Mutations in a nanobody designed against a putative Bacteroidota nucleotidyltransferase

The nanobody (VHH) covers a largely helical, aromatic-rich surface on a putative nucleotidyltransferase from Bacteroidota. The target sequence may represent just one domain of the protein. All structures and binding effects described here come from computation, not experiment.

Target sequence: MEIINIHTKTLERLCQKYSVKRMYVFGSVTTPLFTQESDLDFLIDFDDKLDFATYANNFFLLQEELSNLFHRKIDLITEKSLRNPYLIESINASKKMIYGSE

Starting nanobody: QVQLQESGGGLVQAGGSLRLSCAASGRTSNLIMYGWFRQAPGKEREFVAAIVIKIDLTKYVDSVKGRFTISRDNSKNTVYLEMNSLKPEDTAVYYCGAIRKFSSLYENDGRYDYWGQGTQVTVSS

Predicted structure:
Amino acid sequence: MEIINIHTKTLERLCQKYSVKRMYVFGSVTTPLFTQESDLDFLIDFDDKLDFATYANNFFLLQEELSNLFHRKIDLITEKSLRNPYLIESINASKKMIYGSE
Amino acid sequence: QVQLQESGGGLVQAGGSLRLSCAASGRTSNLIMYGWFRQAPGKEREFVAAIVIKIDLTKYVDSVKGRFTISRDNSKNTVYLEMNSLKPEDTAVYYCGAIRKFSSLYENDGRYDYWGQGTQVTVSS
Repeated sequence: MEIINIHTKTLERLCQKYSVKRMYVFGSVTTPLFTQESDLDFLIDFDDKLDFATYANNFFLLQEELSNLFHRKIDLITEKSLRNPYLIESINASKKMIYGSE
Repeated sequence: QVQLQESGGGLVQAGGSLRLSCAASGRTSNLIMYGWFRQAPGKEREFVAAIVIKIDLTKYVDSVKGRFTISRDNSKNTVYLEMNSLKPEDTAVYYCGAIRKFSSLYENDGRYDYWGQGTQVTVSS
């Protein structure tokens, strides 16, 4: 979690810039097994009012900016794209909110 | 190179259903978006639906909303168009297109990098 906490202010700006309503981290970054070789896994939900073009554009731009910020592979997932109940359970068990509110 | 092949067209009565498939082969790993277009006789090719692969974000032209569903199967590099409650005005050649980079001009067929040959859908009254 230290790598996330160092960048809290930048992450807030990115979420505001790209209309992210909520952002979580999940997976290895929430555990002691996290290393410099580990991927960063993010789960997001965008503002409900975004049209198709803005939603898609913001997703790909945010992914690029996170990759540039952390200098590693970013796995960015939207809440709306989750279908598999076992994956949802796994994510919910480890996820930690870093921006936004329920 | 990417090759797209549509299938599933045919003749169906009004109110019927068809499922179109768009199978992608070749260097498909960089594709981010698929679109379905259609061209009726004497008309320009028009946008029907699109899907952004990674996030399953979809868009439909208003005339097909609630009747058509675009979806994908990543394991088969295949995109589908499920067409229900078909009407005679849905009669057209249906084309699948693919894009390597997202564009806000996704309804413009000139923005698509790859195209299939098309499949005929005919809806009789």

Residues are numbered sequentially along each chain, not by an antibody scheme. The covered surface presents target F52, Y55, F59 and F60, with A53, A56 and N57 among them. The nanobody meets it with I32 and M33 from CDR1, V52, K54, I55, L57 and K59 from CDR2, and F102 and Y106 from CDR3. Each candidate is made from, and compared with, the best design so far, called the reference. Mutations are always in the binder.

1. I32P/F102Y alters CDR1 and CDR3. Binder I32 rests against target F60, while F102 spans target F52, A53, A56, N57 and F60. Predicted affinity decreases, and the starting design remains the reference. P32 only grazes F60, and Y102 loses F52 and A53. Proline's short reach or tyrosine's added hydroxyl could each loosen this nonpolar contact.

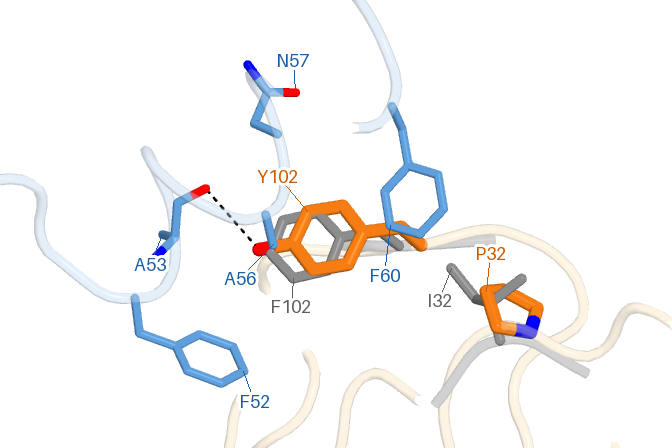
F102Y and I32P near target F52, A53, A56, N57 and F60, with old side chains gray, new ones orange and target residues blue. These views use one predicted model apiece and draw its polar contacts as dashes; the text goes by what most predictions agree on, which may be fewer bonds.

2. I99M replaces a CDR3 residue that has no persistent contact with the target. Predicted affinity increases, and this candidate becomes the reference. M99 does not engage the target either, so the contacts offer no explanation. An indirect effect on the loop is possible.

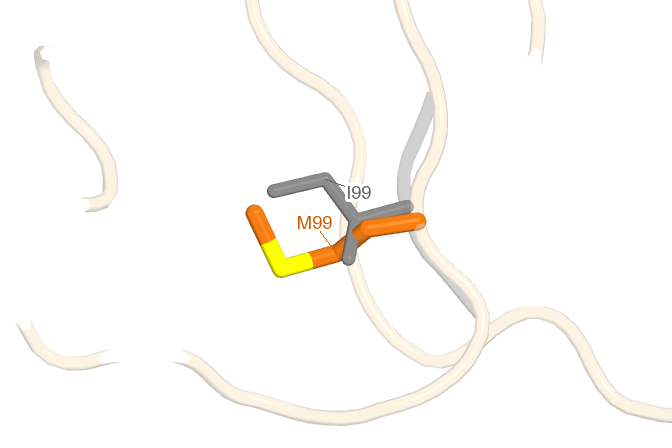
I99M, with no target residue near enough to be drawn.

3. L57R/Y106F changes two neighbors of target F52: binder L57, which also touches target Y55 and A56, and binder Y106. There is a large decrease in predicted affinity, and both mutations are dropped. No binding mode is modelled reliably. Arginine would bring a charge into a hydrophobic contact, although the missing hydroxyl at position 106 may also matter.

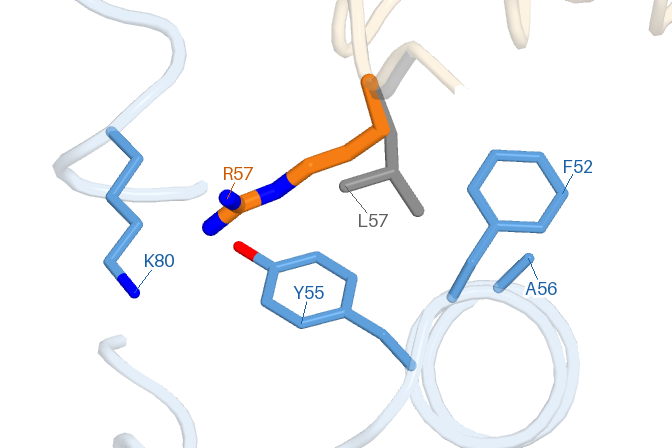
L57R laid onto the earlier design's pose, with target F52, Y55, A56 and K80.

4. I55V/L57W/F102M exchanges three hydrophobic side chains. In the reference, I55 touches target Y55, F59 and T78, L57 touches target F52, Y55 and A56, and F102 covers the target patch from F52 to F60. Predicted affinity decreases sharply, so the reference stands. The nanobody's placement becomes uncertain. All three replacements are largely nonpolar, which suggests that shape matters here as well as hydrophobicity.

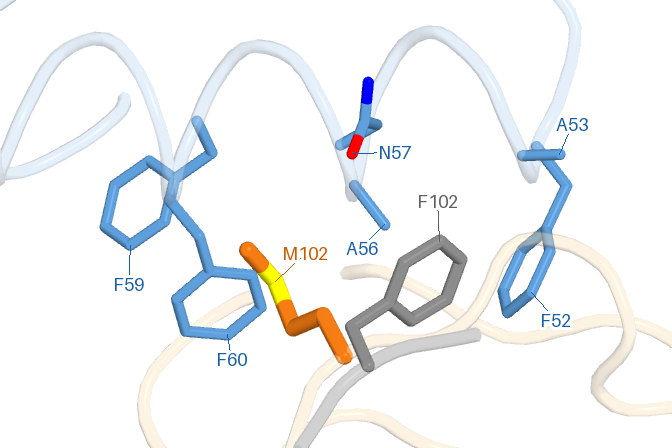
F102M laid onto the earlier design's pose, with target F52, A53, A56, N57, F59 and F60.

5. I32Y puts an aromatic ring in place of the CDR1 isoleucine that lies against target F60. The result is a large decrease in predicted affinity, and the mutation is discarded. Y32 still touches F60, and binder V52 gains target A56, but L57 loses A56 and F102 loses target F52 and F60. The larger ring probably disturbs the fit of the surrounding binder side chains.

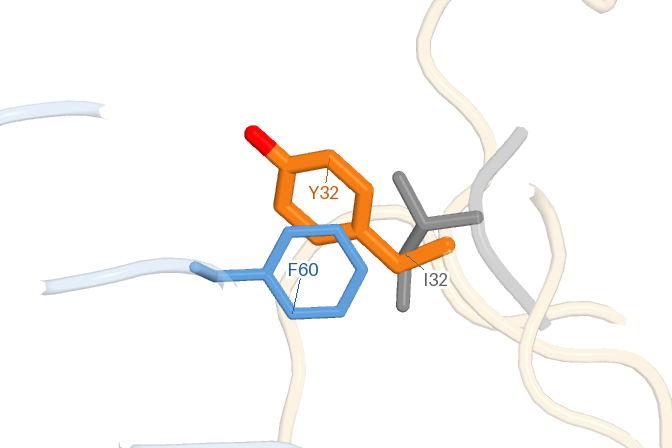
I32Y beside target F60.

6. D56N/F102L/Y106K involves binder D56, in marginal contact with target R83, F102 on its patch around target A56, and Y106 against target F52. Predicted affinity decreases greatly, and none of the three is kept. The nanobody shifts, leaving N56 and K106 without stable partners and L102 with only a backbone hydrogen bond to target N57. CDR1 gains contacts with target A53, A56 and N57, while binder V52, I55 and L57 lose target F60, Y55 and A56, respectively. The two CDR3 rings may help hold the original orientation.

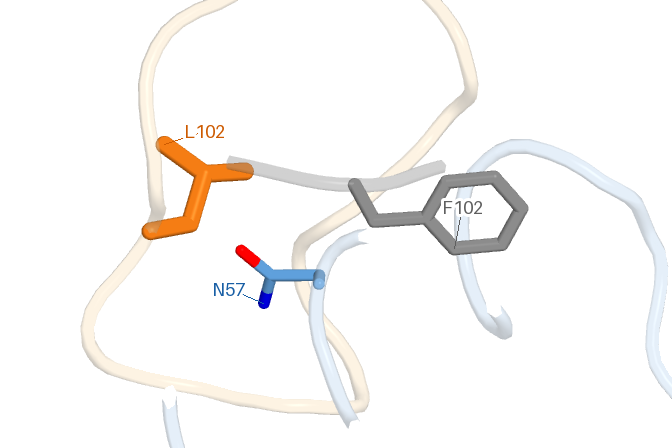
F102L near target N57, with the old binder laid onto the new pose.

7. L57K substitutes lysine for the CDR2 leucine that sits among target F52, Y55 and A56. This single mutation causes a large decrease in predicted affinity and is not retained. No dependable complex emerges. A charged amine is probably costly to bury against two rings and a methyl group, which may also account for candidate 3.

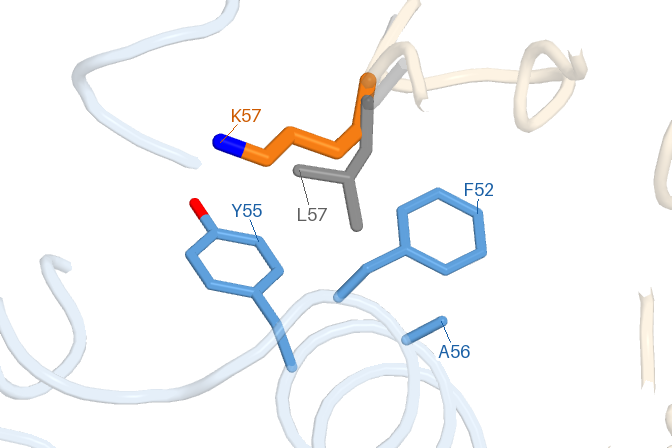
L57K laid onto the earlier design's pose, with target F52, Y55 and A56.

8. I55L/K59V/S104M changes binder I55, which contacts target Y55, F59 and T78, binder K59, which lies along target F52, and binder S104, which brushes target A53. Predicted affinity decreases steeply, leaving the reference unchanged. The binding geometry is too uncertain to assign new contacts. Leucine branches differently from isoleucine, and valine lacks lysine's reach, but no single mutation can be blamed.

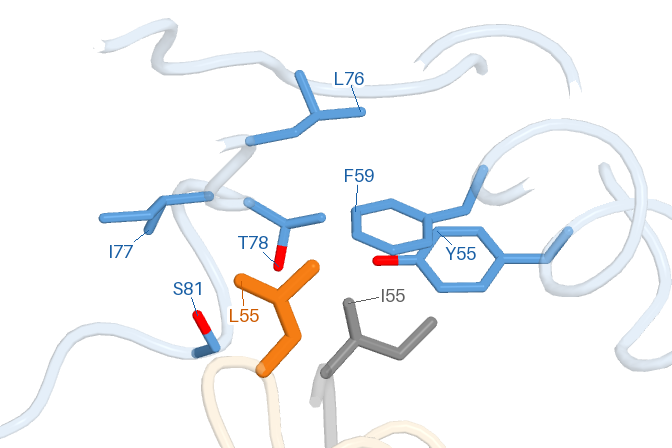
I55L with target Y55, F59, L76, I77, T78 and S81.

9. I55V removes one carbon from the CDR2 side chain that touches target Y55, F59 and T78. The decrease in predicted affinity is large, and isoleucine stays. V55 keeps the two aromatic partners but no longer reaches T78, on a target strand. The pocket appears to need isoleucine's full shape, and this mutation could account for much of the loss in candidate 4.

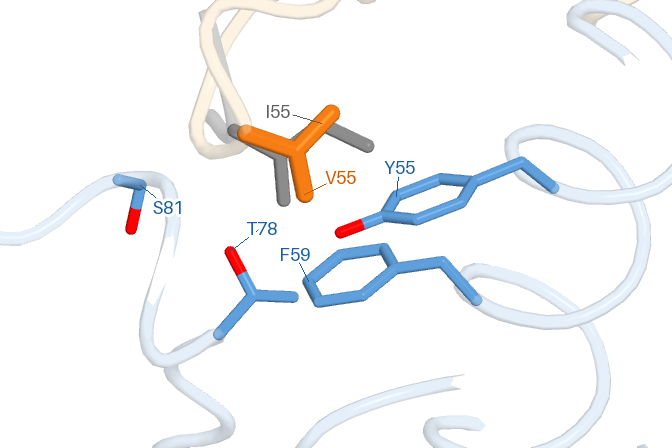
I55V with target Y55, F59, T78 and S81.

10. F102M/Y106R replaces two CDR3 rings, both touching target F52, with F102 extending to target A53, A56, N57 and F60. Predicted affinity decreases, and the pair is set aside. M102 makes only a backbone hydrogen bond to target N57, and R106 has no lasting contact. The nanobody shifts with the same gains and losses as in candidate 6, supporting the inference that one or both rings set its orientation.

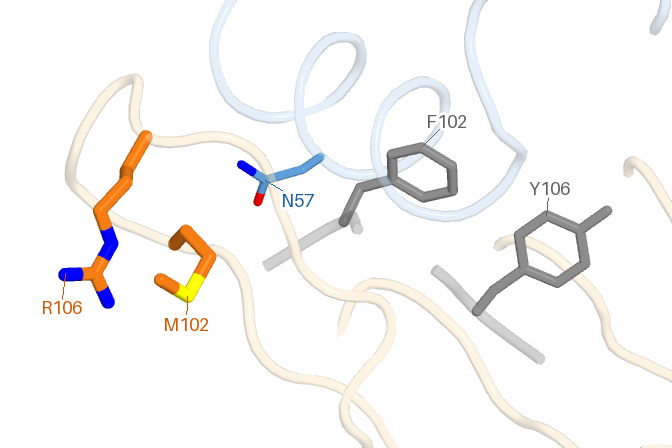
F102M and Y106R near target N57, with the old binder laid onto the new pose.

11. I32Y/I55L changes the isoleucine against target F60 and the one against target Y55, F59 and T78. A large decrease in predicted affinity follows, and the reference is retained. The model gives no trustworthy arrangement of the two proteins. I32Y is already unfavorable alone, so this candidate says little about leucine at position 55.

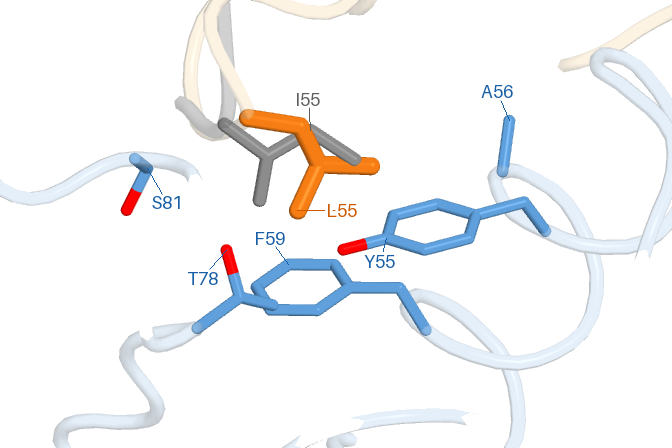
I55L with target Y55, A56, F59, T78 and S81.

12. I55V/S104G shortens binder I55, the partner of target Y55, F59 and T78, and removes the side chain of S104, which skims target A53. Predicted affinity again decreases sharply, and neither mutation advances. The docking is unresolved. I55V may be sufficient to explain the loss, leaving the effect of glycine unknown.

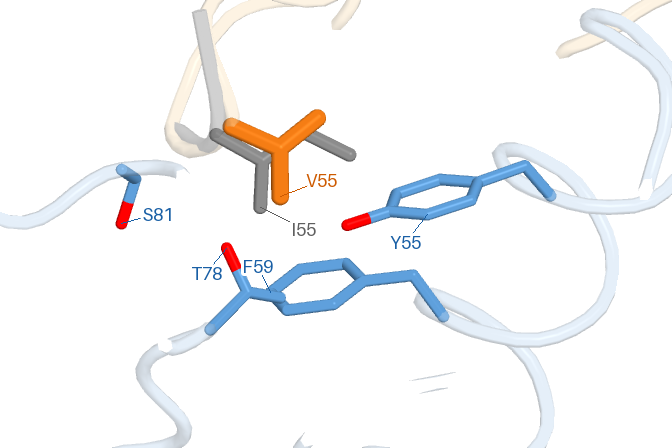
I55V with target Y55, F59, T78 and S81.

13. I32V/S104M trims the CDR1 residue on target F60 and lengthens the CDR3 residue at the edge of target A53. Predicted affinity increases, making this the new reference. V32 keeps F60, and M104 settles against target A53 and N57, although binder F102 gives up target F52. Methionine plausibly covers surface that serine cannot reach, while valine preserves a compact nonpolar contact. Their separate contributions are unknown.

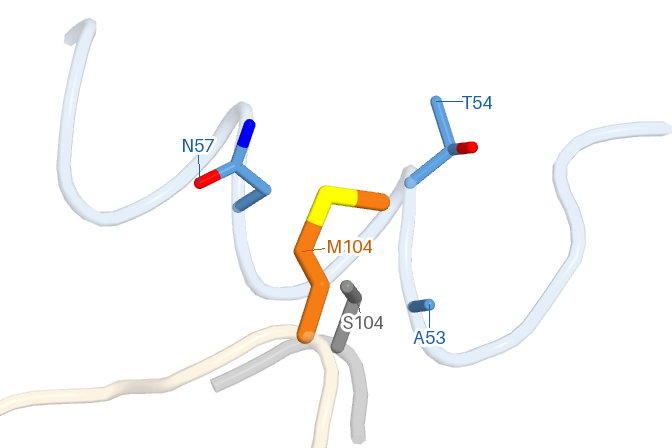
S104M with target A53, T54 and N57.

14. I55K introduces a charge at a CDR2 position that, in the current reference, touches target Y55 and F59. Predicted affinity decreases by a wide margin, and the mutation is rejected. No credible binding mode is found. Lysine is unbranched as well as charged, so it probably cannot reproduce isoleucine's close fit against these rings.

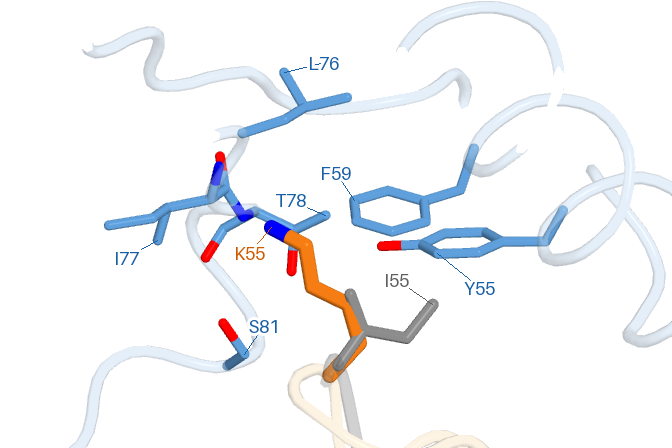
I55K laid onto the earlier design's pose, with target Y55, F59, L76, I77, T78 and S81.

15. L57G/T58D/F102Y alters binder L57, against target F52, Y55 and A56, T58, at the fringe of target F52, and F102, now against target A56, N57 and F60. Predicted affinity decreases greatly, so the reference holds. The nanobody has no well-defined position. Glycine removes a hydrophobic side chain while the other two mutations add polarity, and any of these could contribute.

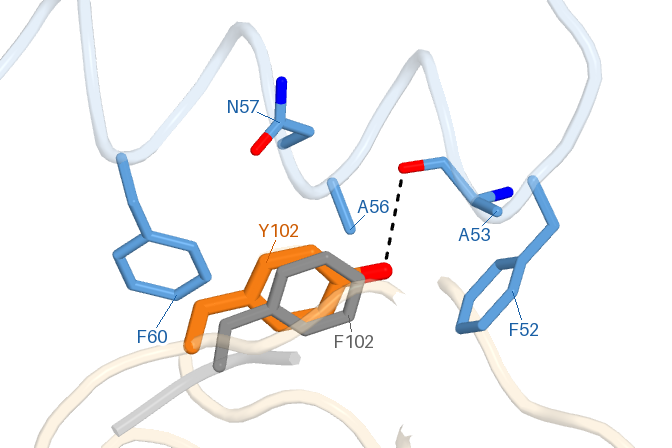
F102Y with target F52, A53, A56, N57 and F60.

16. N30E/L105E places glutamates in CDR1 and CDR3, at positions with no sustained target contact. Predicted affinity increases, and both are carried into the reference. Neither glutamate engages the target, but binder K54 gains a hydrogen bond to target Q63. Any benefit is presumably indirect, through loop conformation or overall charge.

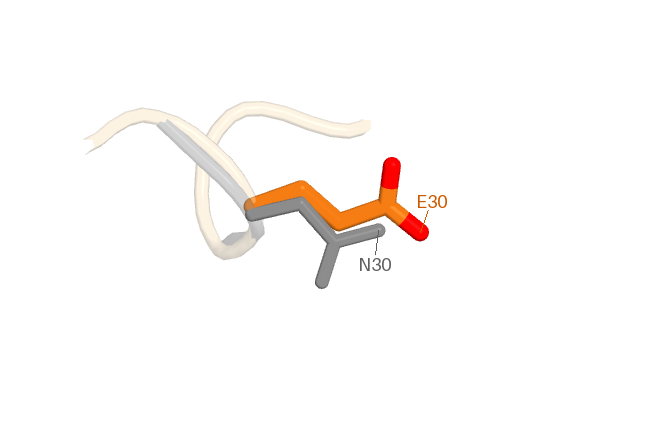
N30E, with no target residue near enough to be drawn.

17. L57I/F102Y/Y106N changes L57, on target F52, Y55 and A56, F102, on target A53, A56, N57 and F60, and Y106, on target F52 and A53. The candidate shows a large decrease in predicted affinity and is not adopted. The nanobody shifts: I57 trades A56 for target K80 and S81, Y102 retains only N57, now with a backbone hydrogen bond, and N106 disengages. Binder M33, A50 and V52 gain contacts, but V52, K54 and I55 lose target F60, F59 and Y55, respectively. As in candidates 6 and 10, changing both CDR3 rings accompanies a displacement from the aromatic surface.

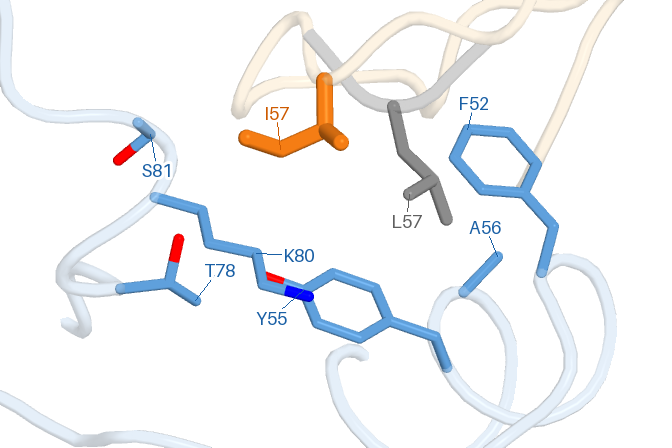
L57I with target F52, Y55, A56, T78, K80 and S81.

18. M33L/I53P/K101R makes one change in each CDR. Binder M33 by now touches target F52 only lightly, and I53 and K101 have no stable target partners. Predicted affinity increases, and the candidate takes over as reference. L33 rests against F52, while P53 and R101 remain out of contact. Binder A50 also gains F52, and I55 regains target T78. Leucine may fit the ring more closely and proline may stiffen CDR2, but neither is tested alone.

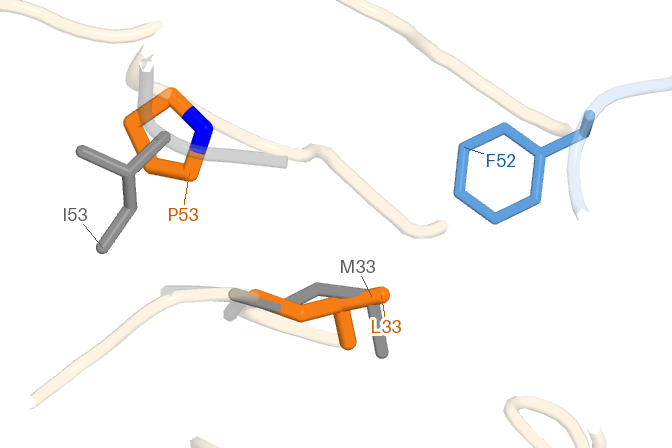
M33L and I53P with target F52.

19. K54T/F102I replaces binder K54, which lies against target F59, and F102, which covers target A53, A56, N57 and F60. The outcome is a large decrease in predicted affinity, and both mutations are dropped. T54 touches F59 and F60, and I102 keeps all four partners, yet binder I55 loses target T78 and M104 loses target N57. These contacts explain the size of the loss only partly. A branched side chain may touch the same residues as a flat ring without fitting them as well.

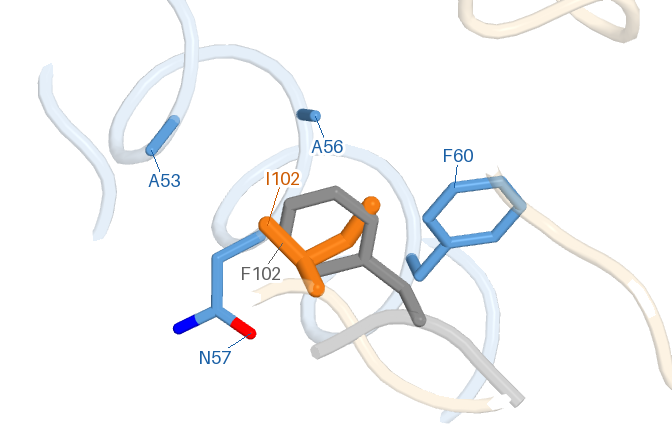
F102I with target A53, A56, N57 and F60.

The best design overall is candidate 18, which carries N30E/I32V/M33L/I53P/I99M/K101R/S104M/L105E. Its predicted affinity is far higher than that of the starting nanobody, and its interface is modelled with confidence.

Final nanobody: QVQLQESGGGLVQAGGSLRLSCAASGRTSELVLYGWFRQAPGKEREFVAAIVPKIDLTKYVDSVKGRFTISRDNSKNTVYLEMNSLKPEDTAVYYCGAMRRFSMEYENDGRYDYWGQGTQVTVSS

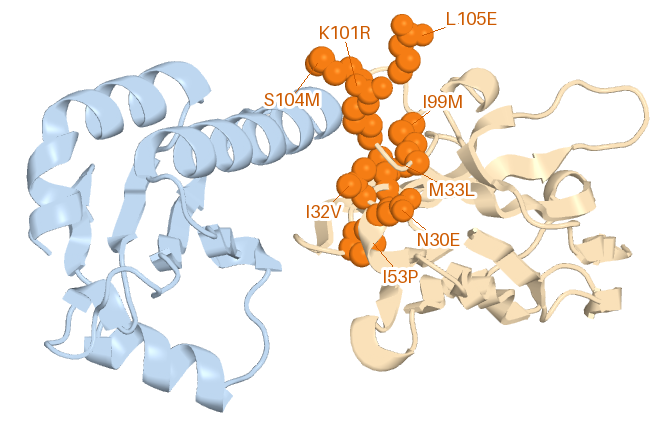
The final complex, with the target pale blue, the binder pale orange and the side chains that differ from the start shown as orange spheres.

For this target, the predictions favor closely fitted nonpolar side chains over the aromatic surface. The clearest requirements are in CDR2: isoleucine at binder position 55, against target Y55, F59 and T78, and leucine at 57, against target F52, Y55 and A56. Every candidate that changes either has much lower predicted affinity. In CDR3, the models favor F102 over target A53, A56, N57 and F60, and Y106 over target F52 and A53, although neither is mutated alone.

Around this core, they favor a compact aliphatic residue at binder position 32 against target F60, leucine at 33 against target F52, and methionine at 104 against target A53 and N57. Binder A50, V52 and K59 complete the cover of target F52, binder K54 lies along target F59, and binder D56 forms a salt bridge with target R83. The added glutamates are tolerated at positions away from direct contact. The predictions argue against lysine at binder 55 or 57, a shorter side chain at 55, a bulky ring at 32, and replacing F102 and Y106 together.